Designing a nanobody against a PPOX class F420-dependent oxidoreductase

The target is a PPOX class F420-dependent oxidoreductase from Chloroflexota, or possibly one domain of it. The site combines a largely hydrophobic helical stretch with neighbouring strands and loops.

Target sequence: MADPWASLKGAKYISLTTFRKNGTPVPTPVWFAELDSRVVVYTLDNSGKIKRIRNNAHVELAASDARGTIQGPKLQGSASIIPAGQAQRLEAALNRKYPWKRLFNLFARIRRTPRVYLDISSAS

Starting nanobody: EVQLVESGGGLVQAGDSLRLSCTASGRTISTGTVAWFRQAPGKEREFVSVIAVRYGATDYADSVRGRFSISADSAKNTVYLQMNSLKPEDTAVYYCAVPYIRNLLNYAEAAESIHWGQGTQVTVSS

Structure prediction before any mutation:
């Protein structure tokens, strides 16, 4: 019965922690949505977060405010990087939750910054 | 400080066209971003269109794509929303908005800093 993401219910943001090669945690507040018992994340970061996840797919997440102040328990997960061309369902979930996402997609096109999506499964 | 005034709303019949204006003061919009949102009674405010004025780059909600066109006149510090082939479903209060984007690495924080206009009513009768 346990929903590994129960503490995220109703949260507008999460703090997503990725790890440097030396183990140093790097937390950032991000938009997220739940889809099919997974957590999906949108990012325009074309270097730091994605480089860390390619090296170490382990992530931590917690409900947070927009500034990253933690509002719930720390959860463990494993992140997969999904290219935007294969992420239609993930993108739709985030568009429903965040109407302003269209603005940031526009800026990604202008700056030629790759859009990526993260698909996070629970570490159980 | 940015101040936004919408105008051009009114009562029209289905199939008609209407042009909304959003005039910005306090800053030149030629380097900014301006969006239109709308809110029908009993519904959440929804995205309509956005322009990144400096680049002339635009986007639209699927429900208005092909019928609405967003443009800007930087000399008049004004953004327009041309609404063609209006439908009763387009009835709403239309708001222009300027998001305050200082840090693109933290979209969550940036989205919390939005300047809204007061809105202009558009009513489309069948």
């Amino acid at each position: 019965m346990a929903d590994p993401w129960a503490s995220l219910k109703g949260a507008k943001y999460i703090s997503l922690t990725t790890f440097r090669k030396n183990g140093t945690p790097v937390p950032t507040p991000v938009w997220f949505a739940e889809l099919d018992s997974r957590v999906v994340v949108y990012t325009l970061d074309n270097s730091g977060k994605i480089k860390r996840i390619r090296n170490n797919a382990h992530v931590e997440l917690a409900a947070s405010d927009a500034r990253g102040t933690i509002q719930g328990p720390k959860l463990q997960g494993s992140a997969s990087i999904i290219p935007a061309g294969q992420a239609q369902r993930l993108e739709a979930a985030l568009n429903r939750k965040y109407p302003w996402k269209r603005l940031f997609n526009l800026f990604a096109r202008i700056r030629r910054t790759p859009r990526v999506y993260l698909d996070i499964s629970s570490a159980s | 400080e940015v101040q936004l005034v919408e105008s051009g709303g009114g009562l029209v019949q289905a199939g008609d066209s209407l042009r909304l204006s959003c005039t910005a003061s306090g800053r030149t919009i030629s380097t900014g971003t301006v969006a239109w949102f709308r809110q029908a009674p009993g519904k959440e405010r929804e995205f309509v269109s956005v322009i990144a004025v400096r680049y002339g780059a635009t986007d639209y909600a699927d429900s208005v794509r092909g019928r609405f066109s967003i443009s800007a006149d930087s000399a008049k510090n004004t953004v327009y929303l041309q609404m063609n082939s209006l439908k009763p479903e387009d009835t709403a209060v239309y708001y222009c908005a300027v998001p305050y984007i200082r840090n693109l690495l933290n979209y969550a924080e940036a989205a919390e800093s939005i300047h809204w206009g007061q809105g202009t009513q558009v009513t489309v009768s069948s």

Numbering runs sequentially along each chain, without an antibody numbering scheme. All structures and changes in binding here are predictions, not measurements. Each trial makes one or more swaps in the template, the best design so far.

Trial 1. The swap is Ile101 to Leu in the binder's CDR3, where Ile rests against target Phe107. Introducing it leaves predicted affinity essentially unchanged, and the template stands. Leu keeps that contact and adds target Phe104, so either aliphatic shape seems to suit this aromatic patch.

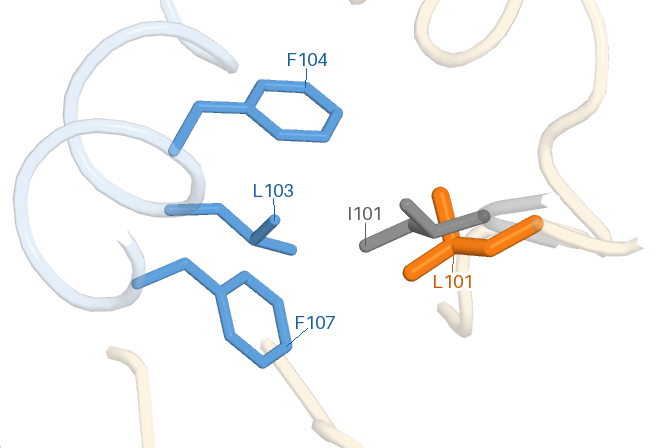
Ile101 to Leu beside target Leu103, Phe104 and Phe107, with the old side chain gray, the new one orange and target residues blue. These views use one predicted model apiece and draw its polar contacts as dashes; the text counts only contacts that most of the models share.

Trial 2. Binder Ala97 to Tyr accompanies Ile101 to Leu, both in CDR3, where the old residues touch target Trp100 and Phe107 respectively. Predicted binding deteriorates, and both are dropped. The complex cannot be modelled reliably. Since Leu101 alone is tolerated, Tyr97 is the likely cause, perhaps too bulky beside the tryptophan.

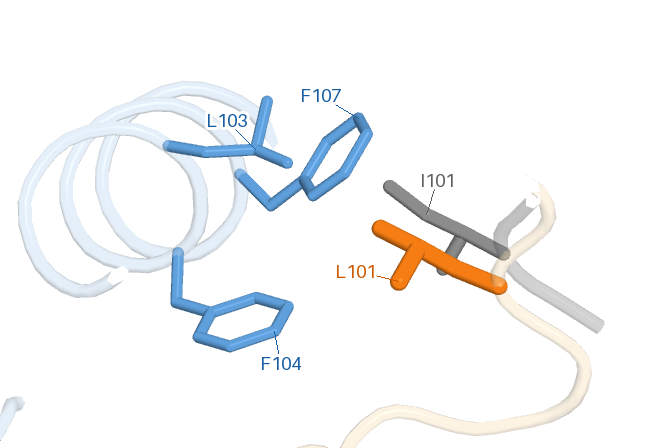
Ile101 to Leu with target Leu103, Phe104 and Phe107.

Trial 3. Binder Val50 to Tyr in CDR2 is paired with Ala97 to Phe. Val50 meets target Leu106, and Ala97 meets target Trp100. This variant is predicted to bind worse and is set aside. Again no dependable arrangement emerges. Crowding is plausible, but neither ring can be blamed individually.

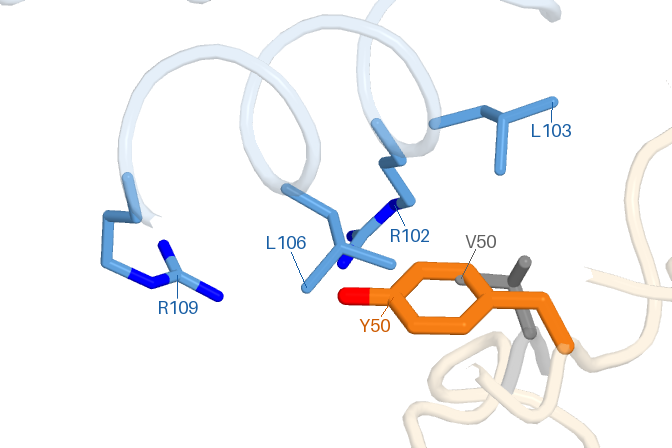
Val50 to Tyr with target Arg102, Leu103, Leu106 and Arg109.

Trial 4. The swap is Tyr55 to Phe in the binder's CDR2, where the ring lies against target Ile110. Computed affinity stays about the same, so Tyr remains. Phe makes the same contact, suggesting that the hydroxyl contributes little.

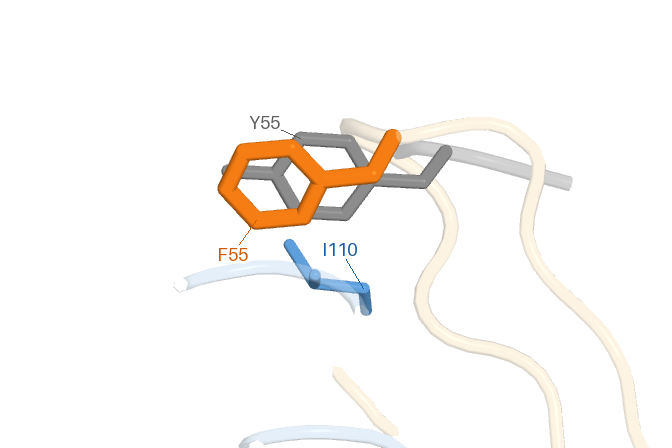
Tyr55 to Phe with target Ile110.

Trial 5. The swap is Pro99 to Leu in the binder's CDR3, where Pro touches target Trp100 and Leu103. Predicted binding improves greatly, and this becomes the template. Leu contacts target Phe104 instead, while binder Ala35 and Phe37 gain target Leu103. Although some contacts are lost elsewhere, the longer side chain and freer backbone probably seat the hydrophobic helix better.

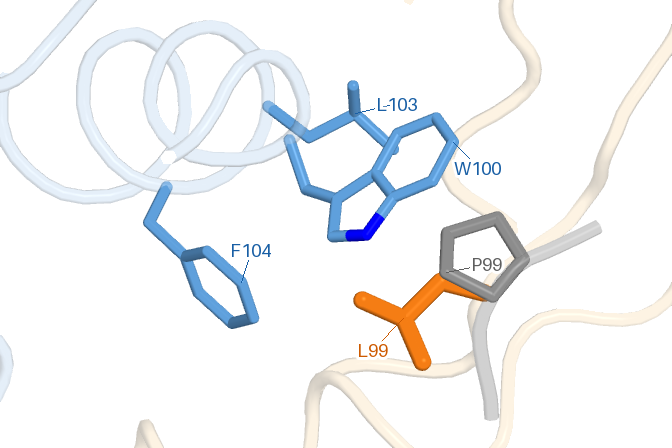
Pro99 to Leu with target Trp100, Leu103 and Phe104.

Trial 6. The swap is Ala110 to Phe in the binder's CDR3, where Ala touches target Phe104. The modelled interface binds worse, so Ala stays. The ring reaches target Trp31, Trp100, Leu103 and Phe104, but binder Leu99 and Ile101 both lose that phenylalanine. The added bulk appears to displace useful packing.

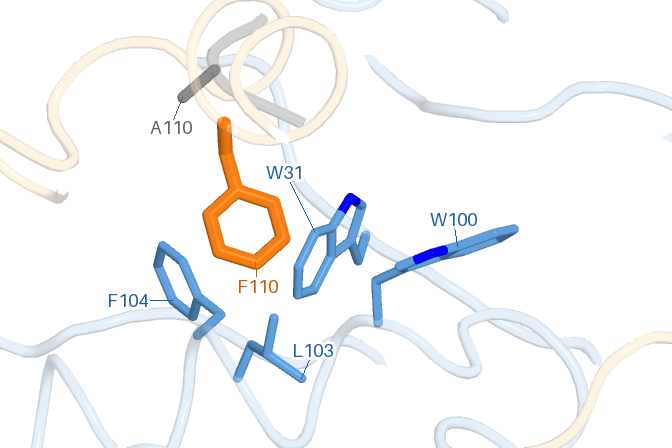
Ala110 to Phe with target Trp31, Trp100, Leu103 and Phe104.

Trial 7. The swap is Glu109 to Arg in the binder's CDR3, where Glu forms a salt bridge with target Arg67. Introducing it increases predicted affinity, and it joins the template. The new Arg lies against target Arg67, putting like charges together, and binder Ile114 loses target Trp100. These contacts do not explain the gain.

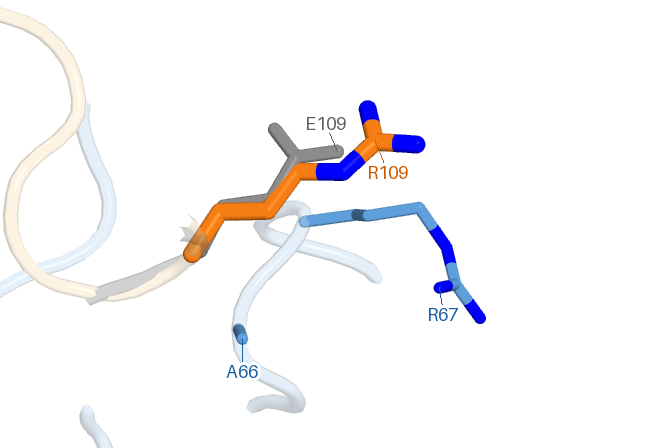
Glu109 to Arg with target Ala66 and Arg67.

Trial 8. Binder Ala57 to Ser in CDR2 comes with Asn103 to Ser in CDR3. Ala57 touches target Ile110, while Asn103 only grazes target Phe107. Predicted binding holds steady, and neither is kept. Ser57 preserves its contact and Ser103 has no lasting partner, so both positions seem to tolerate a small polar group.

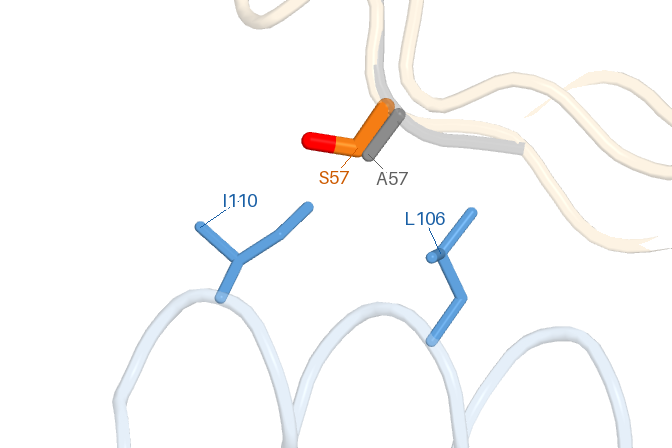
Ala57 to Ser with target Leu106 and Ile110.

Trial 9. The swap is Ala108 to Pro in the binder's CDR3, where Ala meets target Tyr13 and Pro29. This variant is predicted to bind much as before, and the template is unchanged. Pro adds target Val30, Trp31 and Ala66, while binder Tyr107 loses its packing against target Tyr42. The gains and loss may cancel.

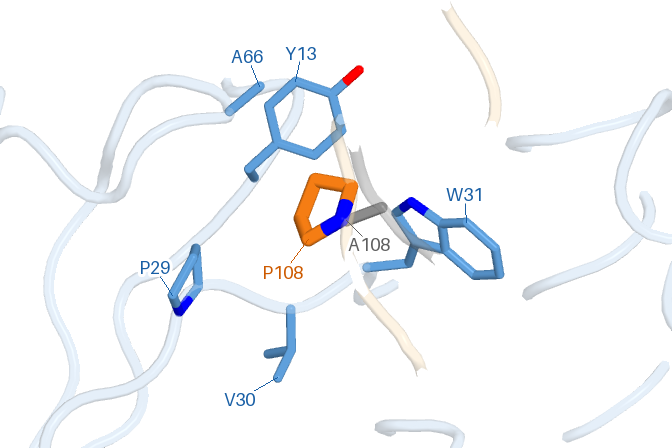
Ala108 to Pro with target Tyr13, Pro29, Val30, Trp31 and Ala66.

Trial 10. The swap is Ala111 to Glu in the binder's CDR3, where Ala sits against target Trp100 and Phe104. Introducing it decreases predicted affinity, so it is dropped. Glu forms a salt bridge with target Lys12 and a hydrogen bond to target Tyr13, but leaves the phenylalanine, and binder Glu112 loses its own bond to that tyrosine. Placing a charge among aromatic rings may cost more than these bonds repay.

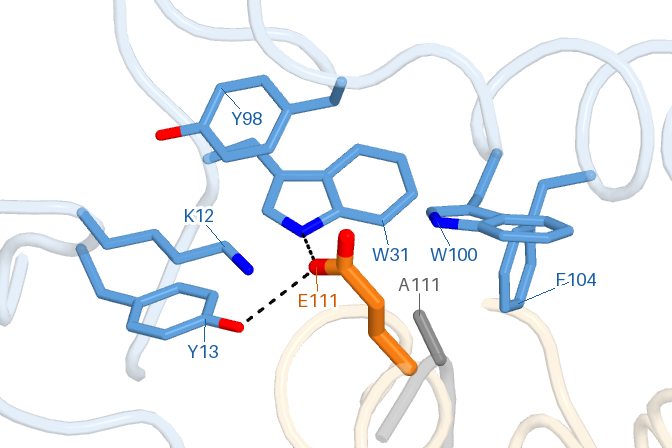
Ala111 to Glu with target Lys12, Tyr13, Trp100 and Phe104.

Trial 11. Binder Tyr55 to Arg is combined with Ile101 to Ser. Tyr55 touches target Ile110, and Ile101 now touches target Phe104 and Phe107. Computed binding deteriorates, and the template stands. Arg keeps the isoleucine contact, whereas Ser merely brushes target Phe107. Lost hydrophobic cover is a likely cause, though the swaps are not separated.

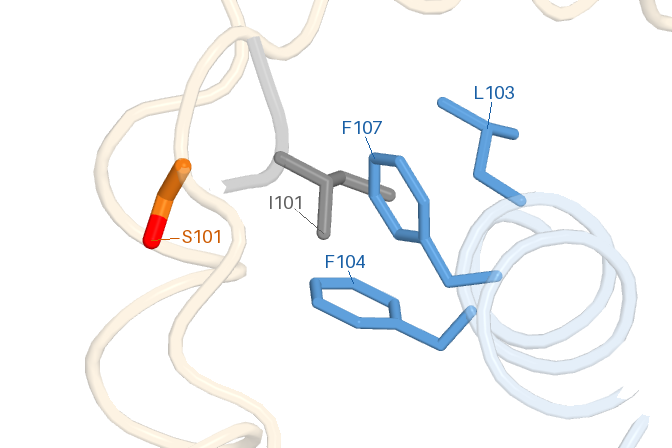
Ile101 to Ser with target Leu103, Phe104 and Phe107.

Trial 12. Binder Leu99 to Ile comes with Leu104 to Tyr, both in CDR3. Leu99 touches target Phe104, and Leu104 meets target Leu44, Phe107, Ala108 and Thr113. The variant is predicted to bind worse and is discarded. Ile adds target Leu103. Tyr gains target Arg111 and a hydrogen bond to Thr113, but gives up target Leu44 and Ala108. Either new shape could fit less well.

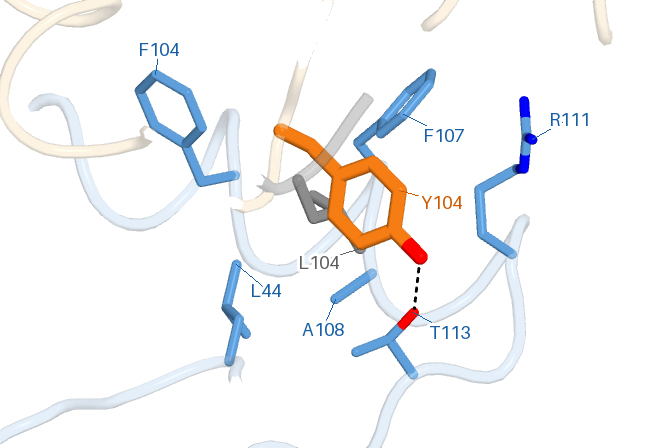
Leu104 to Tyr with target Leu44, Phe107, Ala108, Arg111 and Thr113.

Trial 13. Binder Leu105 to Ser is paired with Tyr107 to Asp, both in CDR3. Leu105 has no consistent partner. Tyr107 contacts target Val30, Trp31, Tyr42, Thr43 and Phe104, hydrogen bonding to the backbone at Trp31 and Tyr42. Introducing the pair increases predicted affinity, and both enter the template. Ser skims target Leu44, while Asp stays against target Trp31, Tyr42 and Phe104 and hydrogen bonds to the tyrosine. Binder Leu104 gains target Phe104, binder Asn106 bonds to the backbone of target Pro29, and binder Arg109 leaves target Arg67. The loop may settle better, though neither swap can take sole credit.

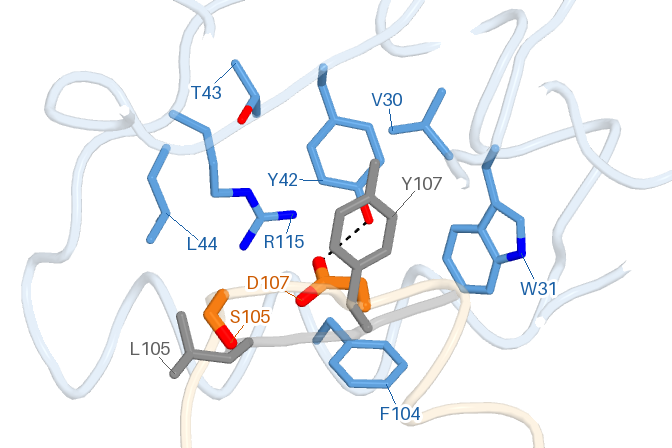
Tyr107 to Asp and Leu105 to Ser with target Trp31, Tyr42, Leu44, Phe104 and Arg115.

Trial 14. The swap is Arg109 to Leu in the binder, where Arg now only brushes target Pro29 and Ala66. Predicted binding deteriorates sharply, so Arg stays. Leu grazes the alanine, binder Ile101 loses target Leu103, and binder Leu104 loses target Phe104. Such faint direct contacts cannot explain the drop, so Arg may help indirectly, through the loop's shape.

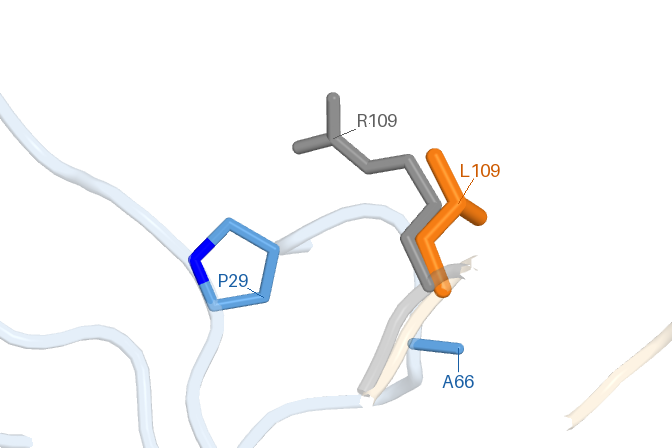
Arg109 to Leu with target Pro29 and Ala66.

Trial 15. Binder Leu99 to Pro and Asp107 to Tyr restore two starting residues. Leu99 touches target Leu103 and Phe104, while Asp107 meets target Trp31, Tyr42 and Phe104. The modelled interface binds far worse, and the template stands. Pro trades target Phe104 for Trp100, and binder Ala35 and Phe37 lose target Leu103. Tyr bonds to the backbone of target Tyr42. Undoing the packing gained in trial 5 probably contributes, but Tyr's share is unknown.

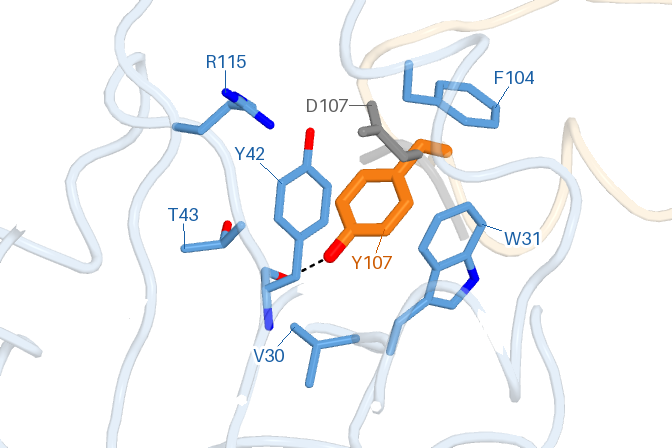
Asp107 to Tyr with target Trp31, Tyr42, Thr43, Phe104 and Arg115.

Trial 16. The swap is Asp107 to Leu in the binder, where Asp hydrogen bonds to target Tyr42. Introducing it greatly decreases predicted affinity, so Asp stays. Leu keeps the aromatic neighbours and adds target Leu44, but the hydrogen bond disappears, as does the one from binder Asn106 to the backbone of target Pro29. With size roughly conserved, the loss suggests that a polar anchor matters here.

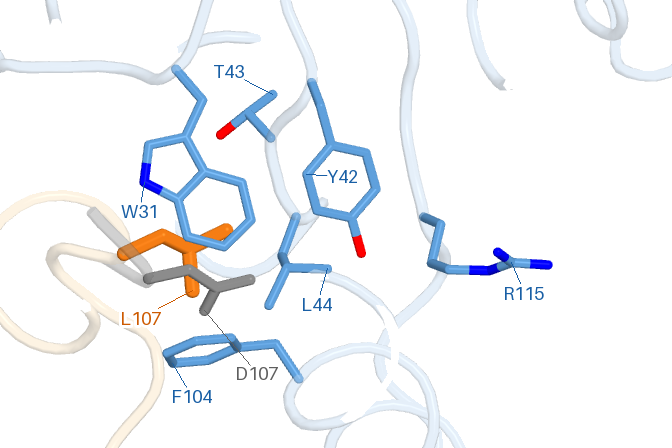
Asp107 to Leu with target Trp31, Tyr42, Leu44, Phe104 and Arg115.

The best design comes from trial 13 and carries Pro99 to Leu, Leu105 to Ser, Tyr107 to Asp and Glu109 to Arg. It is predicted to bind far better than the start, with a confidently modelled interface.

Final nanobody: EVQLVESGGGLVQAGDSLRLSCTASGRTISTGTVAWFRQAPGKEREFVSVIAVRYGATDYADSVRGRFSISADSAKNTVYLQMNSLKPEDTAVYYCAVLYIRNLSNDARAAESIHWGQGTQVTVSS

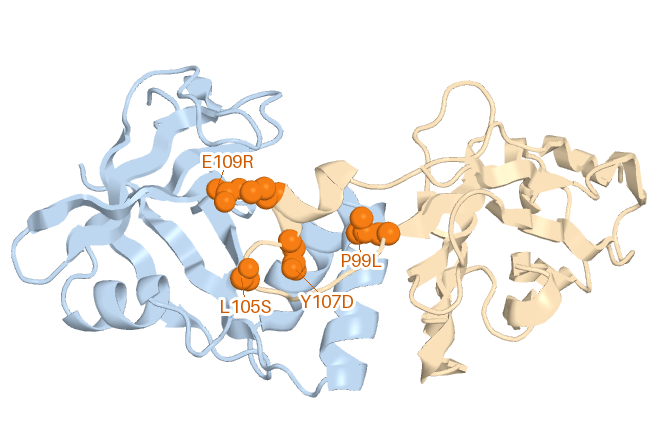
The whole final complex, with the target pale blue, the binder pale orange and side chains that differ from the start as orange spheres.

The predictions favor aliphatic side chains at binder positions 99, 101 and 104, with Leu at 99, covering target Leu103, Phe104 and Phe107. Binder Phe37 and Trp116 meet target Trp100, either Tyr or Phe at binder 55 serves target Ile110, and binder Asp59 retains a salt bridge with target Arg102. Toward the strands, the models favor binder Asp107 bonded to target Tyr42, in a loop that also carries Ser105 and Arg109, although the arginine's role is unexplained.

They also favor keeping binder positions 97, 110 and 111 small. The choices to avoid are aromatic bulk at 97 or 110, Glu at 111, Pro at 99, and Leu at 107 or 109. Extra contacts, even salt bridges, are not expected to help reliably when they disturb the packing around target Phe104.